# Reading an antibody interface with galt-1

The target is beta-1,4-galactosyltransferase galt-1 from Caenorhabditis elegans: KMSICVPALFGNGYDAKRIVEFIELNTLQGIEKIYIYTNQKELDGSMKKTLKYYSDNHKITLIDYTLPFREDGVWYHGQLATVTDCLLRNTGITKYTFFNDFDEFFVPVIKSRTLFETISGLFEDPTIGSQRTALKYINAKIKSAPYSLKNIVSEKRIETRFTKCVVRPEMVFEQGIHHTSRVIQDNYKTVSHGGSLLRVYHYKDK

The starting binder is an antibody Fv: VH: QVQLVESGGGVVQPGRSLRLSCAASGFTFSSYFMNWVRQAPGKGLEWVAVIWHEGDEEYYADSVEGRFTISRDNSKNTLYLQMNGLRAEDTAVYYCARELHETTLEFDYWGQGTLVTVSS VL: EIVLTQSPDFQSVTPKEKVTITCRASQRISSYLHWYQQKPDQSPKLLIKRASESFSGVPSRFSGSGSGTDFTLTINSLEAEDAAAYYCHQFTNYPYTFGPGTKVDIK

The site is mostly loops. The heavy chain meets target V109 through S112 and a basic patch including K136, K156 and R199, while the light chain lies near G121 through D125 and H193 through L197. Binder residues are marked heavy or light, unmarked residues belong to the target, and numbering is sequential along each chain.

Every structure here is computed, and every binding outcome is inferred from those models rather than measured. Each candidate is compared with the template, the best design so far.

## 1. Heavy E57H

What does heavy E57H, in CDR-H2, do to the starting design?

Predicted binding is far weaker, and the template stays. The glutamate rests against K136 and forms a salt bridge with R199. Histidine gives up that negative charge, but the candidate cannot be placed reliably on the target, so the cause is uncertain.

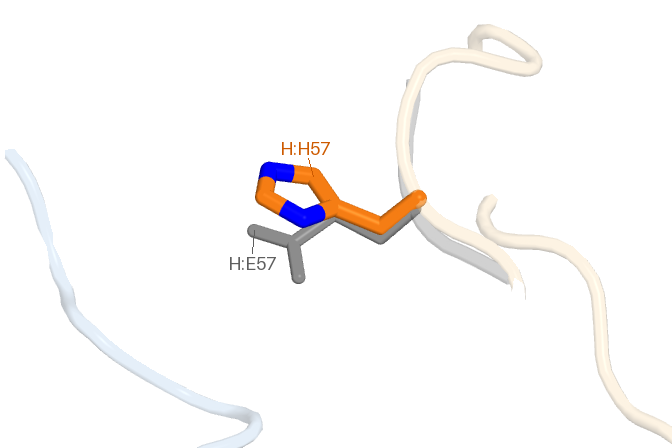
Heavy E57H, with the old binder laid onto the new pose, has the old side chain in gray and the new in orange; target residues, blue in other close-ups, are too distant to draw. Only one of the repeated predictions is pictured each time, with dashes for its possible hydrogen bonds; the text follows the consensus of the predictions, so the two can differ.

## 2. Heavy T103N/light S30R

How does heavy T103N/light S30R, spanning CDR-H3 and CDR-L1, fare?

By the model, this candidate is much less likely to bind, and neither edit is kept. In the template, heavy T103 grazes I110 and S112, and light S30 sits against E124. No trustworthy pose emerges for the pair, and the loss cannot be assigned to either edit.

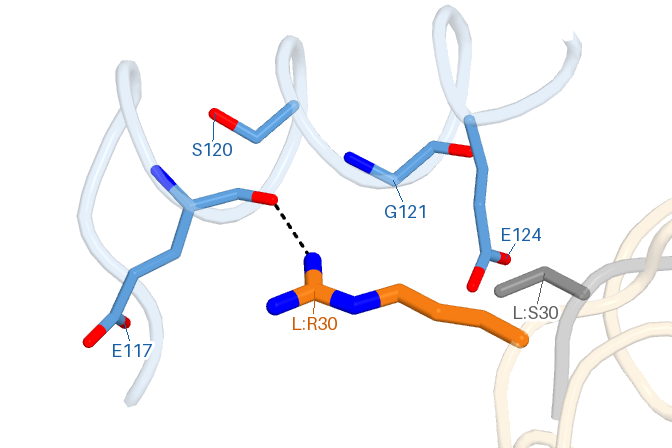
Light S30R is shown with target E117, S120, G121 and E124.

## 3. Heavy T103R

What happens with the single edit heavy T103R?

Predicted affinity falls sharply, so threonine stays. Its contact with I110 and S112 is faint, yet the arginine version has no dependable pose. The small, branched threonine may support the loop's shape, or a long cation may fit poorly near K111 and R113.

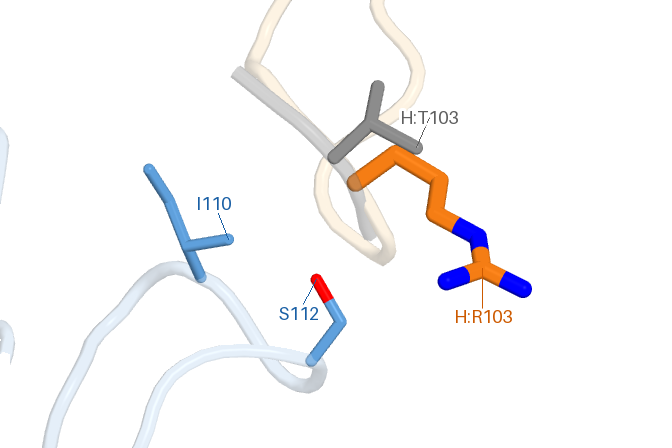
Heavy T103R appears beside target I110 and S112.

## 4. Heavy E57Y

Back in CDR-H2, what is the effect of heavy E57Y?

The edit is predicted to be tolerated, with no clear gain, and is not adopted. Tyrosine trades the K136 contact and R199 salt bridge for contact with I158 and a hydrogen bond to the G194 backbone. Other contacts shift too: heavy D56 settles against K136, while heavy W52 leaves V109. The salt bridge thus seems replaceable, and lost charge alone cannot explain the histidine result.

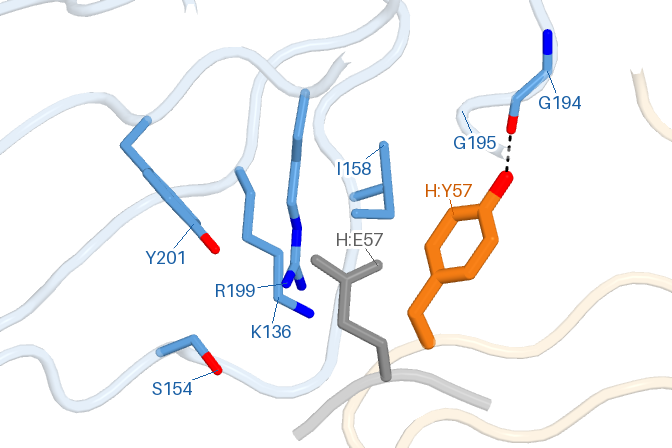
Heavy E57Y is drawn among target K136, I158, G194 and R199.

## 5. Heavy H101Y

Does heavy H101Y, in CDR-H3, change the prediction?

Predicted binding is stronger, and this candidate becomes the template. Both residues lie against K111 and share a backbone-to-backbone hydrogen bond with it. Elsewhere, the heavy G55 backbone gains a hydrogen bond to K156. The larger ring may cover the lysine's hydrocarbon stem better, though the unchanged local contacts do not explain the gain.

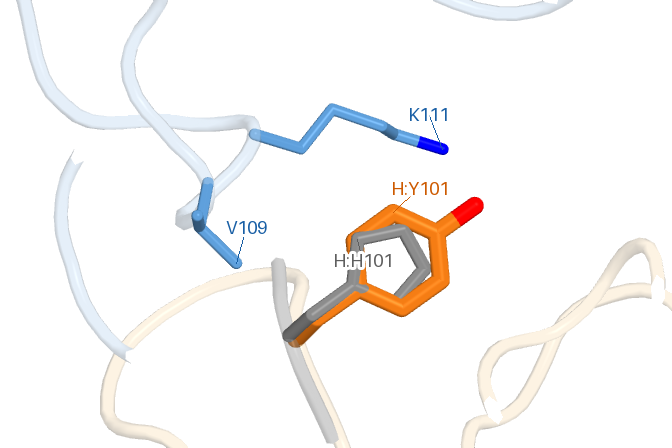
Heavy H101Y is shown with target V109 and K111.

## 6. Light T92N

What follows from light T92N, in CDR-L3?

Predicted affinity holds about level, and the template is unchanged. Asparagine keeps threonine's hydrogen bond to S196, which uses the binder's backbone and so needs no particular side chain. New contacts elsewhere, including light F91 against L197, bring no clear benefit.

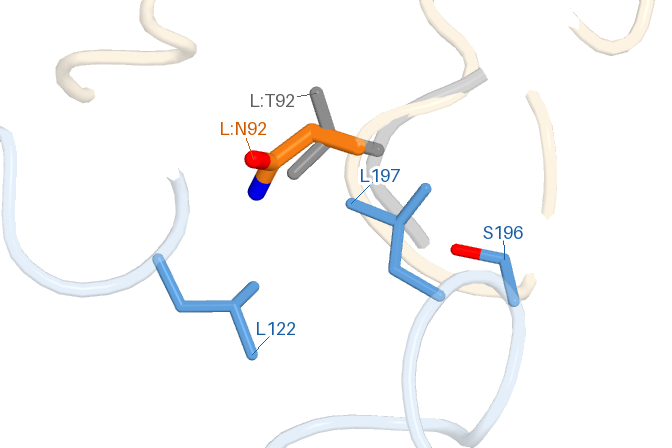
Light T92N appears with target L122, S196 and L197.

## 7. Heavy W52F

How does the model respond to heavy W52F, in CDR-H2?

It finds the candidate about as likely to bind, and tryptophan stays. Tryptophan touches V109 and R199, whereas the smaller phenylalanine retains only R199. The salt bridge from heavy E58 to K156 also disappears amid nearby rearrangements, suggesting that this loop has some freedom in how it meets the target.

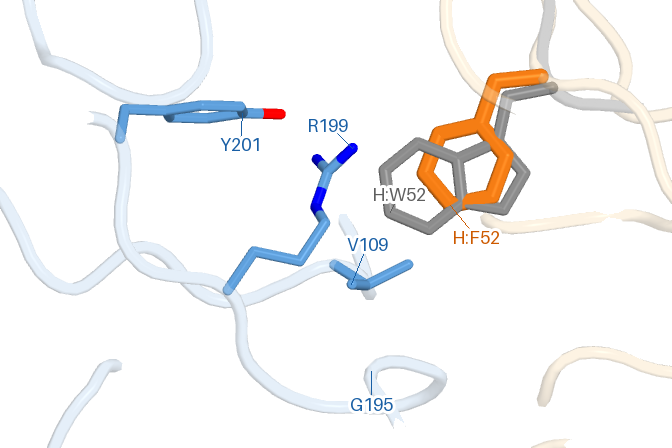
Heavy W52F is drawn with target V109, G195, R199 and Y201.

## 8. Light T92R

Where does light T92R leave the design?

Predicted binding is essentially unchanged, so the edit is set aside. Arginine keeps the S196 bond and reaches further than threonine, lying against L122 and hydrogen bonding to its backbone. Meanwhile, heavy G55 and heavy E58 lose their bonds to K156, and heavy Y59 leaves I158, which may offset the gain.

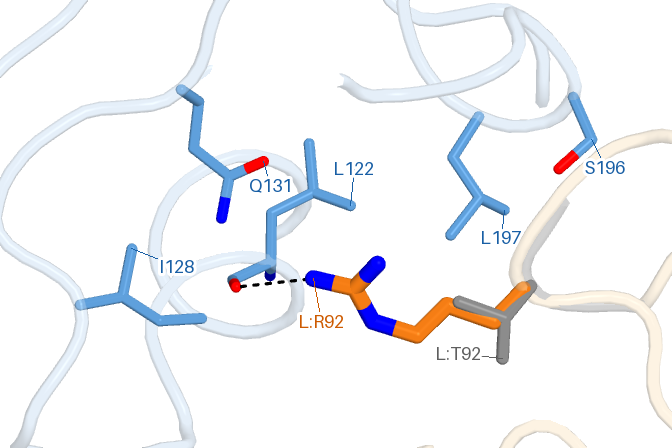
Light T92R is shown among target L122, I128, Q131, S196 and L197.

## 9. Light T92Y

What does light T92Y do at the same position?

Predicted affinity rises, and the edit joins heavy H101Y in the template. Tyrosine preserves the S196 bond, makes the same L122 contacts as arginine, and adds a hydrogen bond to Q131, with nothing lost elsewhere. A rigid ring with a polar tip seems to fill space that threonine and asparagine cannot reach, without arginine's trade-offs.

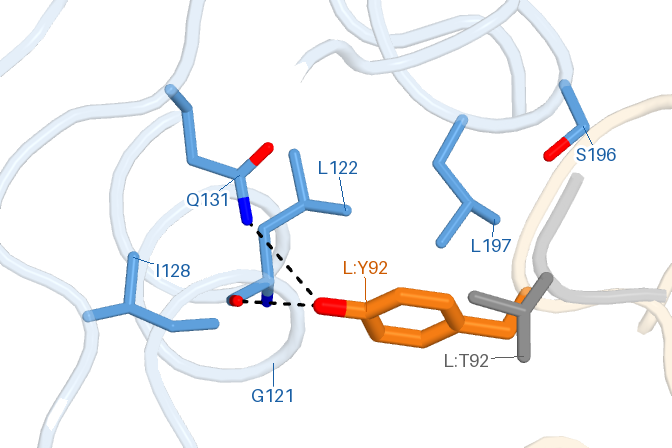
Light T92Y appears with target L122, Q131, S196 and their neighbors.

## 10. Heavy L105V

What comes of heavy L105V, in CDR-H3?

The edit is predicted to be severely damaging and is dropped. Leucine makes a hydrophobic contact with I110, while the valine candidate yields no convincing complex. Valine is shorter and branches closer to the backbone, so it may fall short of I110 or distort the loop.

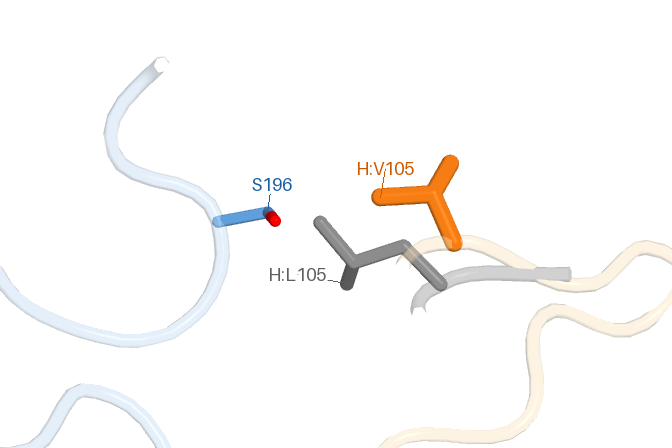
Heavy L105V is shown with target S196, the old binder laid onto the new pose.

## 11. Heavy D56T

How does heavy D56T, in CDR-H2, compare with the template?

The two are about equally likely to bind, by the model, and aspartate remains. Threonine keeps hydrogen bonds to K136 and the S154 side chain, but exchanges the bond to the S154 backbone for close packing. Heavy E57 loses its R199 salt bridge while gaining hydrogen bonds to S154 and Y201, again suggesting an adaptable polar network.

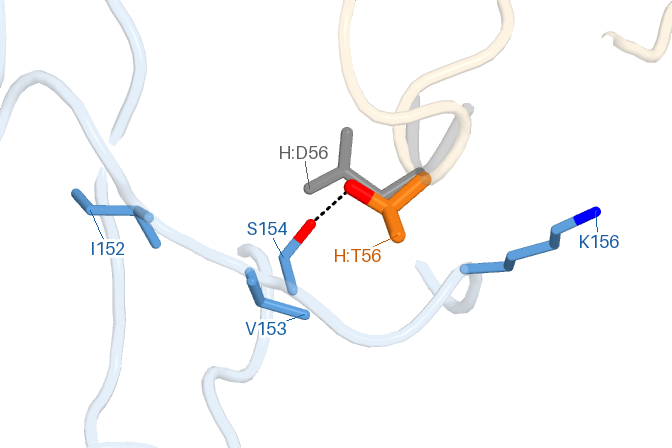
Heavy D56T is drawn beside target I152, V153, S154 and K156.

## 12. Heavy T104W

What is the outcome of heavy T104W, in CDR-H3?

It is predicted to be advantageous and enters the template. Threonine only brushes I110 and R113, whereas tryptophan lies against both. Light R50 also no longer sits close to the like-charged R113, and light F91 gains contact with L197. The broad ring plausibly helps by covering nonpolar surface and easing repulsion between the arginines.

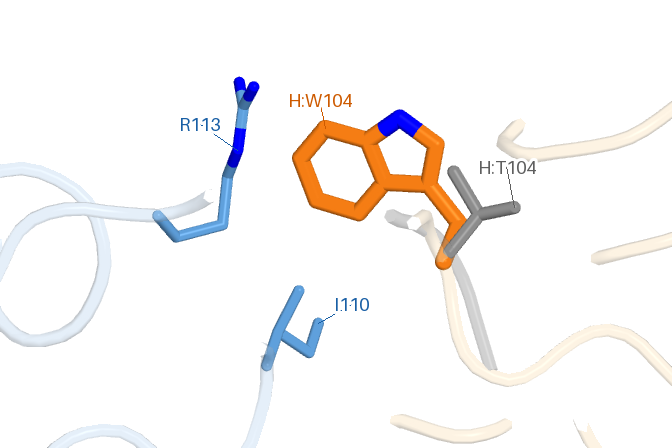
Heavy T104W appears with target I110 and R113.

## 13. Light N93Q

Does light N93Q, in CDR-L3, shift the result?

Predicted affinity hardly moves, and the template stands. The longer glutamine keeps its backbone bond to S196 but loses asparagine's contacts with H193 and G194. Light Y92 also loses its Q131 bond, while heavy Y59 gains one to R199. Either the lost contacts contribute little or new ones compensate.

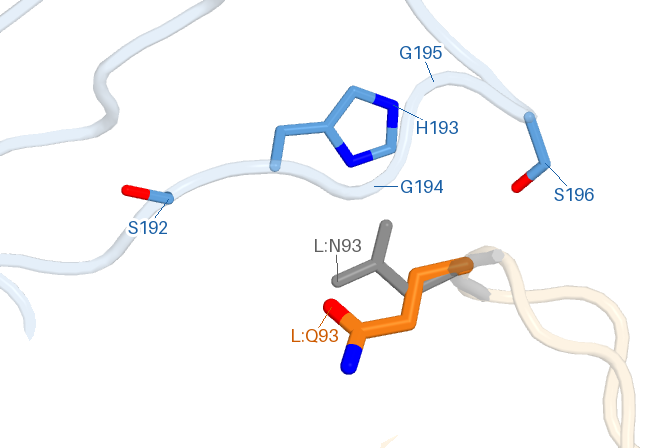
Light N93Q is shown along target S192 through S196.

## 14. Heavy W104Y

What happens when heavy W104Y exchanges one aromatic residue for another?

Predicted binding is weaker, so tryptophan is retained. Tyrosine merely skims I110 and R113, and light R50 is again close to R113. New bonds from heavy E57 and heavy E58 to R157 do not make up the difference. Tryptophan's breadth, beyond simply being aromatic, appears to matter.

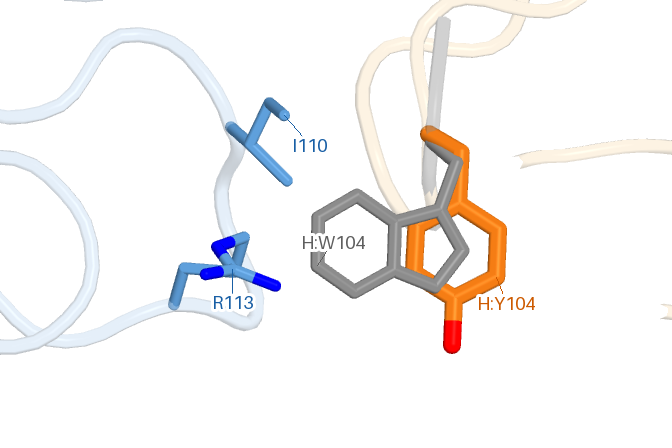
Heavy W104Y is drawn with target I110 and R113.

## What this target wants

The best design carries heavy H101Y/T104W and light T92Y, and its predicted binding is far stronger than that of the start: VH: QVQLVESGGGVVQPGRSLRLSCAASGFTFSSYFMNWVRQAPGKGLEWVAVIWHEGDEEYYADSVEGRFTISRDNSKNTLYLQMNGLRAEDTAVYYCARELYETWLEFDYWGQGTLVTVSS VL: EIVLTQSPDFQSVTPKEKVTITCRASQRISSYLHWYQQKPDQSPKLLIKRASESFSGVPSRFSGSGSGTDFTLTINSLEAEDAAAYYCHQFYNYPYTFGPGTKVDIK

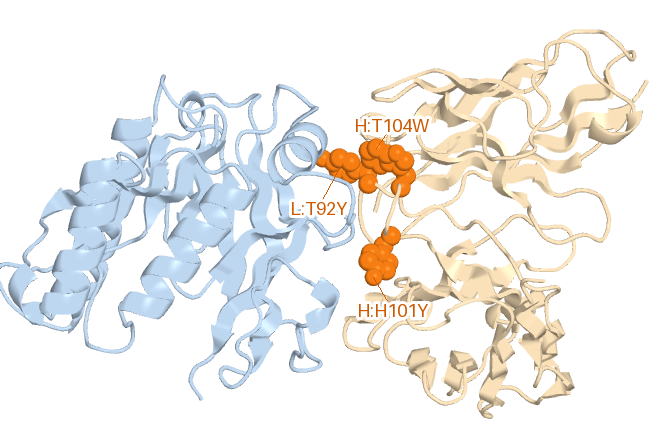
The whole final complex shows the target in pale blue, the binder in pale orange, and the side chains that differ from the start as orange spheres.

The predictions favor a CDR-H3 fitted closely to I110 through R113, with tyrosine at heavy 101 against K111, tryptophan at heavy 104 across I110 and R113, and leucine at heavy 105 on I110. In CDR-L3, they favor tyrosine at light 92, reaching L122 and Q131 while the loop's backbone holds S196. CDR-H2 offers acidic and polar groups to the basic patch and accepts several substitutions, and light 93 accepts either amide.

The models argue against histidine at heavy 57, arginine at heavy 103, the paired heavy T103N/light S30R, and the smaller side chains tried at heavy 104 and 105. They also favor leaving threonine at heavy 103, however slight its contact with the target.